Designing a minibinder against a Methanosarcinaceae transcription factor

The target, a transcription factor from Methanosarcinaceae: MKAAGESQADVKKLEKDLKKAEKEAEKAKAEAVGEYEITLNTVRKILFILYENKFTICRRERDANSGWLTFRWQINMDGIDYQIEREKKKLYRNLLKRKEYEDNNVFYVCPQNCLRLVFDEATETDFICPICGEDLVFEDNELFKQLLDTRIAEFGDMPR

The starting binder, a helical protein of 85 residues: MSIDEEYRAIFSEFRAVFREAEDAAASSDPGSKRIARRRIAEKLERVVARFDGLRARYRPFAGDDEPPFSTALRALILLAAPLLR

Structure prediction before any mutation:
């Protein structure tokens, strides 16, 4: 079954499919006043994305009169606690990774906000912004690190 | 409020709106269905806004990557709101 490797590739695919579906939905909404509809293919793509991420289940139903199988989609409320926990843990890990990055590096920035470089990168440019030519300036990240610590502390009692 | 409490409050609201949607779908009165669908769509948009607000608090520190759950929930709400109306 998929694990860590699927999360990166699946997220990029999900983001691409979502962005496309959002554009189609906005276009359909803008093209009509009143009665327009999102295409069936767009709906199917979004439902498939939700199914792949465990937010929906597909039930087979048989029509008592005709005998035809139909498929119904419903929101999967089971396991949502697991998904919430997974998402919180990922956010926490990302904050910790950012804290380590900020603690272990010295930063230089372009006064015109073109870029932010770590020390080794700044030495490669001779402390000159390669975009605008301004001298790079040391960035004191202590306030940012203090705010980051505050955000990390908000996870300090998880789960209680 | 802790991050856990905030996530659970948002999800609790989502569950309540989803139950409301199931009740409205079971109704045989088309006029009641249309009114309920409009209310539900508005409530779902509010749930998305609350979730986006929660994530925005951490975005400067954690980057722009969205977790799969948030992305899928946003997709569901964005797609479902027009269909529920």
């Amino acid at each position: 079954m998929k694990a860590a490797g699927e999360s990166q590739a699946d997220v990029k695919k999900l983001e691409k499919d979502l962005k496309k579906a959002e554009k189609e939905a906005e276009k359909a909404k803008a093209e009509a006043v009143g009665e327009y509809e999102i295409t069936l293919n767009t709906v199917r793509k979004i439902l498939f994305i939700l199914y792949e991420n465990k937010f929906t289940i597909c039930r087979r139903e048989r029509d008592a009169n005709s005998g035809w199988l139909t498929f119904r989609w419903q929101i999967n409320m089971d396991g949502i606690d697991y998904q919430i926990e997974r998402e919180k843990k990922k956010l926490y890990r990302n904050l910790l990774k950012r804290k380590e990055y900020e603690d272990n590096n010295v930063f230089y920035v372009c006064p015109q906000n073109c870029l932010r470089l770590v020390f080794d990168e700044a030495t490669e440019t001779d402390f000159i912004c390669p975009i605008c030519g301004e001298d790079l300036v040391f960035e004191d990240n202590e306030l940012f690190k203090q705010l980051l610590d505050t955000r990390i502390a908000e996870f300090g009692d998880m789960p209680r | 409020m802790s991050i856990d409490e905030e996530y659970r409050a948002i999800f609790s609201e989502f569950r309540a709106v989803f139950r409301e949607a199931e009740d409205a779908a079971a109704s045989s009165d088309p006029g009641s269905k249309r009114i309920a669908r409009r209310r539900i769509a508005e409530k779902l948009e509010r749930v998305v806004a609350r979730f986006d607000g929660l994530r925005a608090r951490y975005r400067p520190f954690a980057g722009d990557d969205e977790p799969p759950f948030s992305t899928a929930l946003r997709a569901l709400i964005l797609l479902a709101a027009p269909l529920l109306r």

The site is mostly helical. It includes the target's hydrophobic Leu50, Phe55, Ile75, Met77, Ile80 and Ile84, and a patch formed by Leu91, Leu95, Phe144, Leu147, Leu148 and Phe155. Charged residues such as Glu87, Lys88, Arg151 and Glu154 lie alongside. All structures and binding effects here come from computation, not from laboratory measurement.

Mutations are always in the binder. Each mutant is compared with the parent sequence, the best design up to that point.

F18P+A72V leaves predicted binding essentially unchanged. In the first helix, Pro18 keeps the phenylalanine's contact with target Met77 but loses Ile75. In the third, Val72 rests against target Phe55 as alanine did. The binder shifts and its Arg15 gains a salt bridge to target Asp81, perhaps offsetting lost packing. The parent sequence stays.

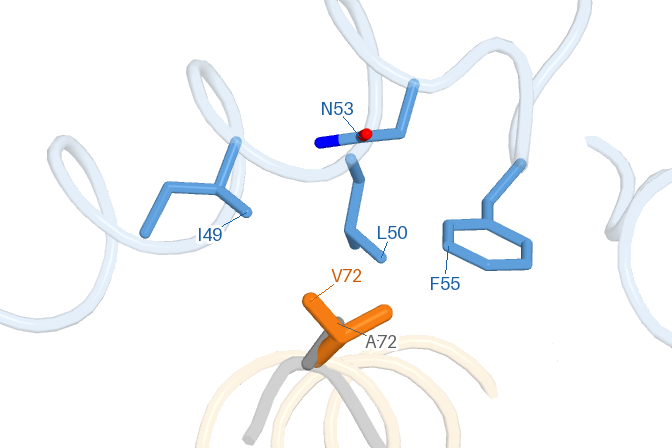
A72V near target Leu50, Asn53 and Phe55, with the old side chain gray, the new one orange and target residues blue. Each close-up shows one of several predicted models, with close polar atoms joined by dashes; a bond that most other predictions lack is treated as absent in the text.

Y58W+P67H is predicted to bind far worse, with no reliable placement of the binder. Tyr58, in the second helix, normally packs against target Leu91, Leu95, Arg151 and Phe155 and hydrogen-bonds to Glu154. Tryptophan is bulkier and lacks the hydroxyl, so it may fit poorly, although replacing loop residue Pro67, which touches target Glu87, could also matter.

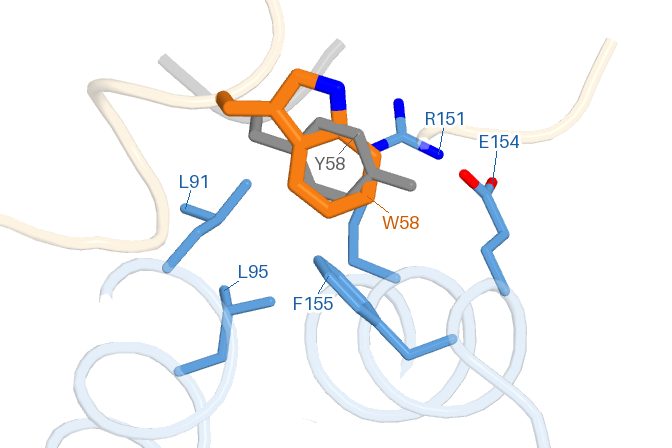
Y58W among target Leu91, Leu95, Arg151, Glu154 and Phe155.

With F11Y+F69Y, predicted binding is reduced and the pose becomes uncertain. Both phenylalanines, from the first and third helices, originally lie against target Ile80 and Ile84. Burying a hydroxyl among such nonpolar groups is plausibly costly, but either mutation could be responsible.

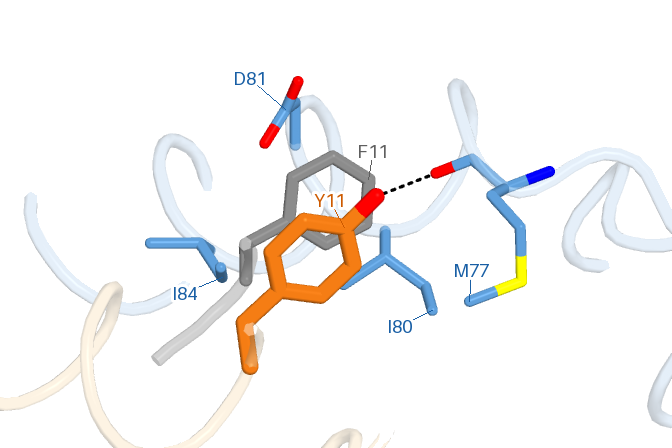
F11Y beside target Met77, Ile80, Asp81 and Ile84.

R8Y+F18Y is predicted to be harmless. Tyrosine at 8, in the first helix, removes a positive charge near target Lys88 but finds no lasting partner. Tyr18 retains the packing on target Ile75 and Met77, while a few binder contacts elsewhere lapse. Neither mutation is kept.

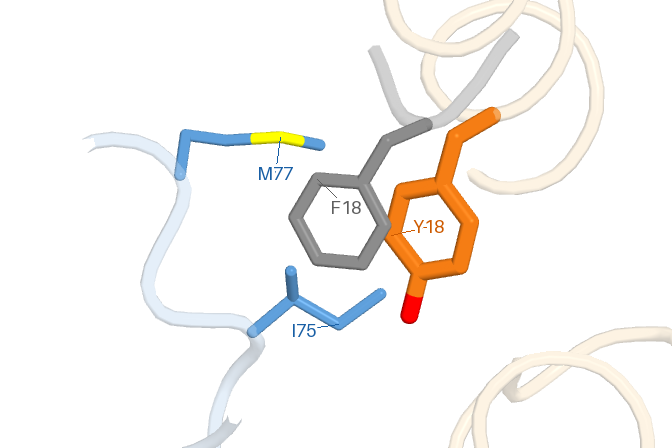
F18Y next to target Ile75 and Met77.

A62V+S70A is predicted to bind better. Ala62, in the second helix, only grazes target Leu91, Asn94 and Leu95, whereas valine packs against them, and binder Phe61 now reaches Leu95 too. Ala70 gives up the serine's hydrogen bonds to target Glu87. Fuller hydrophobic packing probably outweighs that loss, though the mutations are not tested separately. This mutant becomes the parent sequence.

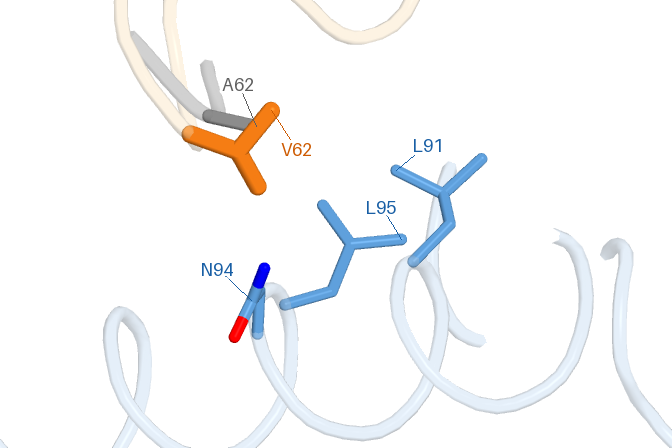
A62V with target Leu91, Asn94 and Leu95.

For F18W+L78I, predicted binding is about the same. Trp18 still covers target Ile75 and Met77, so this position appears to accept very different shapes. In the third helix, Ile78 keeps the leucine's contacts with target Ala21 and Glu22 and trades Ile46 for Leu18. The pair is not adopted.

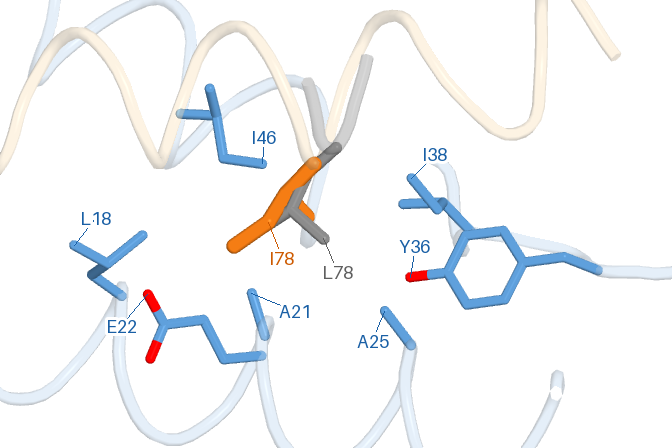
L78I near target Leu18, Ala21, Glu22 and Ile46.

The predicted effect of A72E+R85K is negative. Ala72 sits against target Asn53 and Phe55, but glutamate only brushes Asn53, and the binder moves, pulling its Phe14 away from target Met77 and Ile80. The terminal residue goes from no steady contact to a faint one with target Glu35. A charge at the snug position 72 seems the likelier cause.

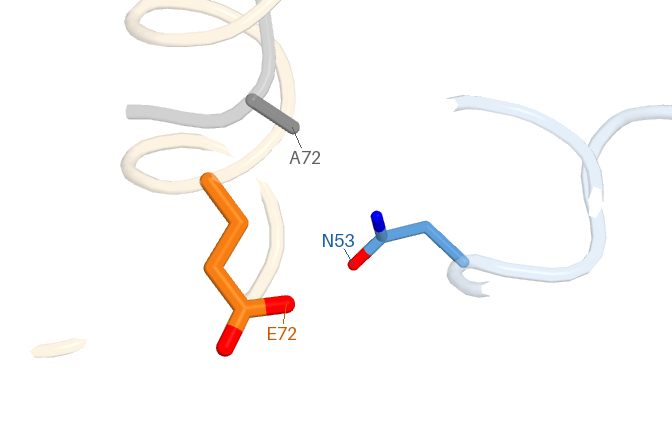
A72E near target Asn53, with the old binder laid onto the new pose.

Y58A+A72S is predicted to be very harmful, and no dependable pose emerges. Alanine at 58 removes both the ring and the group that hydrogen-bonds to target Glu154, while serine at 72 adds polarity where alanine met target Phe55. Together with the tryptophan mutant, this suggests that Tyr58 is an anchor, although a second mutation accompanies it each time.

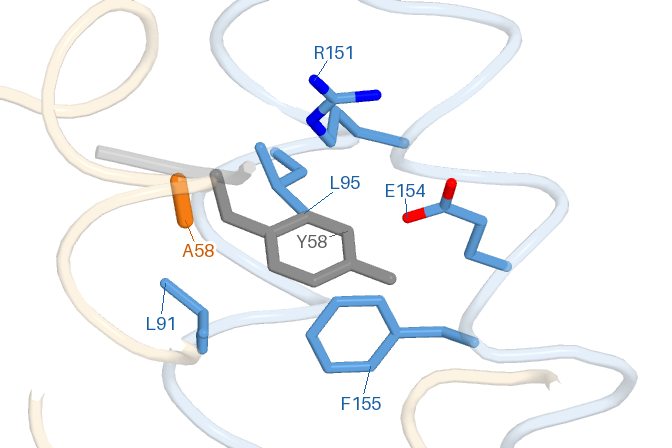
Y58A with target Leu91, Leu95, Arg151, Glu154 and Phe155.

R55K+F61M, both in the second helix, is predicted to bind worse. Lys55 preserves the arginine's salt bridge to target Glu87, and Met61 touches the same target residues as phenylalanine, including Phe144, Leu147 and Leu148. Binder Arg57 loses a backbone hydrogen bond to target Arg151. A flexible chain may fill this patch less well than a ring, but the contacts explain little.

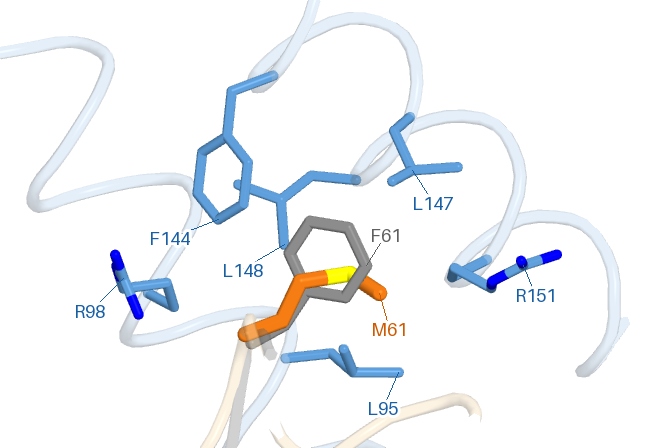
F61M among target Leu95, Arg98, Phe144, Leu147, Leu148 and Arg151.

Predicted binding is sharply reduced by R55L+L73D, which cannot be positioned with confidence. Leucine cannot form the salt bridge from binder Arg55 to target Glu87. Aspartate replaces a third-helix leucine that packs on target Phe55, and a charge against that aromatic surface may be especially costly.

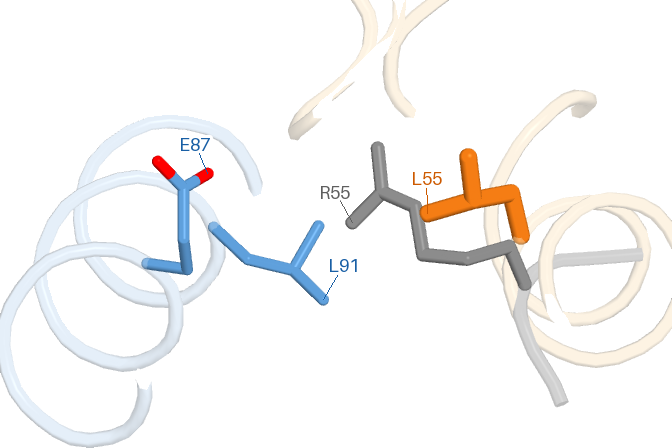
R55L near target Glu87 and Leu91.

R55M+L76F is predicted to be helpful. Met55 exchanges the salt bridge for packing on target Leu91, so the bridge appears dispensable, pointing further toward Asp73 in the previous mutant. In the third helix, Leu76 touches target Leu50 and Phe55, while the larger phenylalanine spans Leu50, Ile75 and Ile80. Either new hydrophobic contact could supply the gain, and both mutations enter the parent sequence.

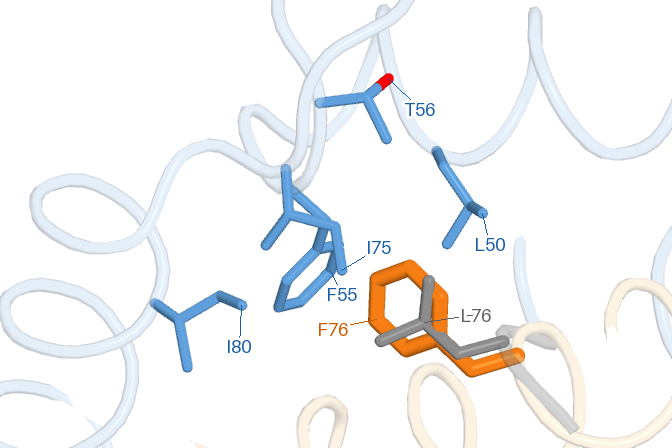
L76F among target Leu50, Phe55, Ile75 and Ile80.

Y7F+A75K is predicted to bind much worse. In the first helix, Phe7 keeps the tyrosine's contact with target Ile84 but swaps Lys88 for Glu87. In the third, Ala75 fits against target Leu18 and Leu50, whereas lysine reaches Ile46 instead. The pose shifts, and binder Phe14 and Phe18 leave target Met77. Possibly the long, charged lysine cannot fit where alanine does.

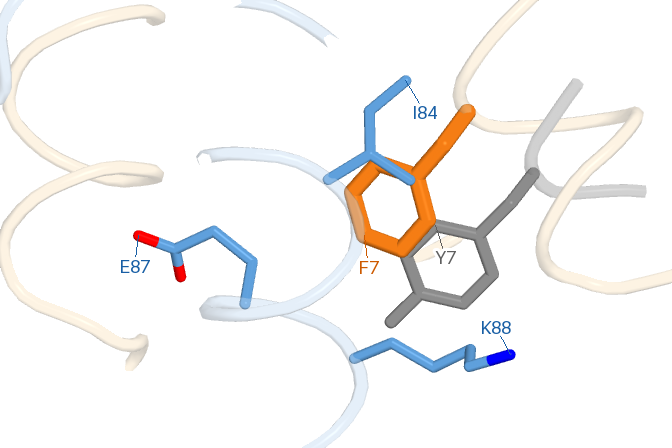
Y7F beside target Ile84, Glu87 and Lys88.

D4A+F61Y has a negative predicted effect. Ala4, early in the first helix, loses the aspartate's salt bridge to target Lys88. Tyr61 keeps the phenylalanine's partners but brings a hydroxyl to the largely nonpolar patch around target Phe144 and Leu148. As with Met61, binder Arg57 loses its backbone hydrogen bond to target Arg151, hinting that fit at 61 is delicate.

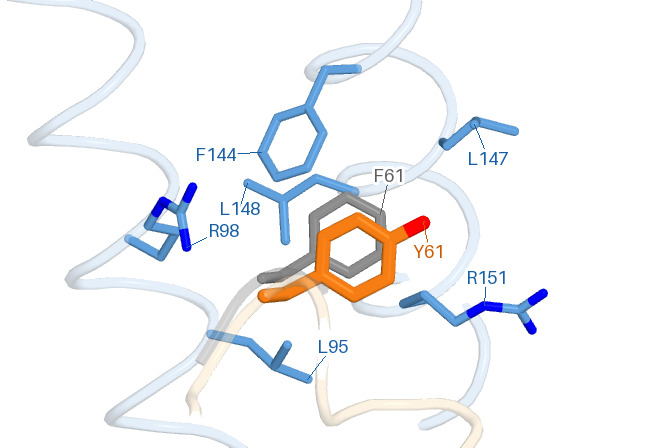
F61Y with target Leu95, Arg98, Phe144, Leu147, Leu148 and Arg151.

Predicted binding is improved by I3V+P82Y. Val3 keeps the isoleucine's contact with target Phe155 and adds packing and a backbone-to-backbone hydrogen bond with Glu154. At the end of the third helix, Tyr82 lies on target Leu40 and Val43, where proline touched Ile38, which binder Leu78 now picks up. Either end of the binder may account for the gain, and both mutations are carried forward.

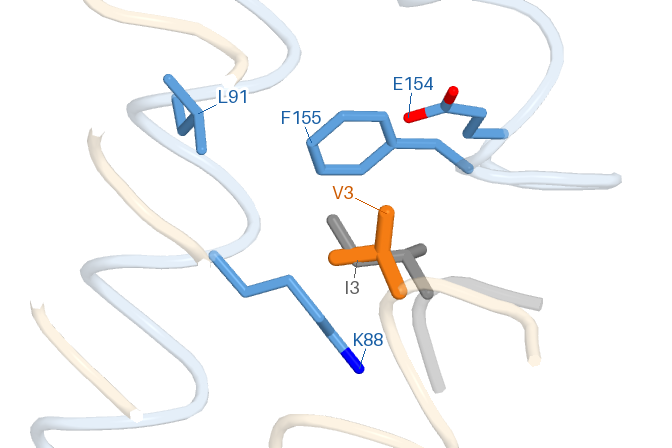
I3V near target Lys88, Leu91, Glu154 and Phe155.

D4A+E45D leaves predicted binding roughly unchanged and is not kept. Ala4 again forfeits the salt bridge to target Lys88, and the shorter Asp45, in the second helix, no longer holds the glutamate's contact with target Lys29. Both interactions seem expendable, making F61Y the likelier source of the earlier loss.

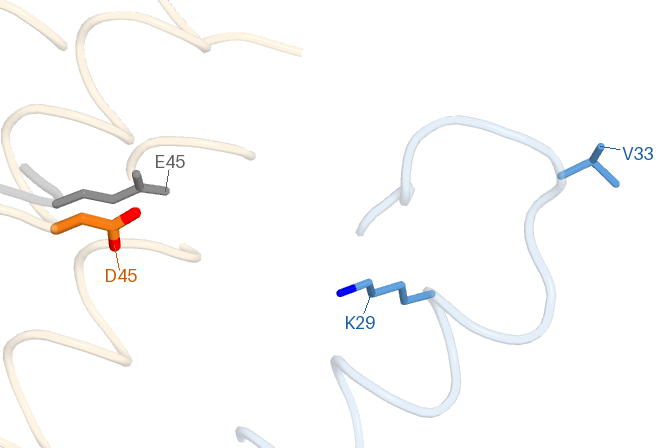
E45D near target Lys29 and Val33.

The best design carries I3V+R55M+A62V+S70A+L76F+P82Y. It has a confidently modelled interface and is predicted to bind far better than the starting binder.

Its sequence: MSVDEEYRAIFSEFRAVFREAEDAAASSDPGSKRIARRRIAEKLERVVARFDGLMARYRPFVGDDEPPFATALRAFILLAAYLLR

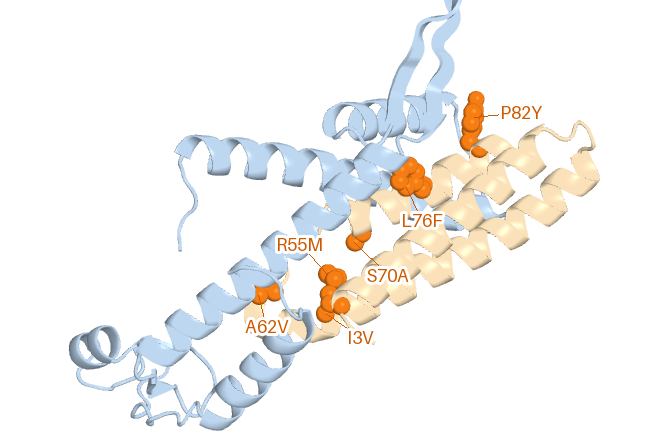
The final complex, with the target pale blue, the binder pale orange and side chains that differ from the start as orange spheres.

For this target, the predictions favor broad hydrophobic packing, though paired mutations make individual assignments tentative. The binder's second helix does best with Tyr58 between target Leu91 and Phe155, hydrogen-bonded to Glu154, and Phe61 on target Phe144, Leu147 and Leu148, supported by nonpolar Met55 and Val62. Binder Phe11, Phe69 and Phe76 cover the surface around target Ile80. Small nonpolar residues suit binder positions 72 and 75, while Val3 and Tyr82 extend the interface at its ends.

The predictions argue against replacing binder Tyr58 or Phe61, adding hydroxyls at 11 and 69 together, or placing charges at 72, 73 or 75. Binder position 18 appears tolerant, and the side-chain salt bridges and hydrogen bonds to target Glu87 and Lys88 seem to matter less than well-fitted nonpolar surface.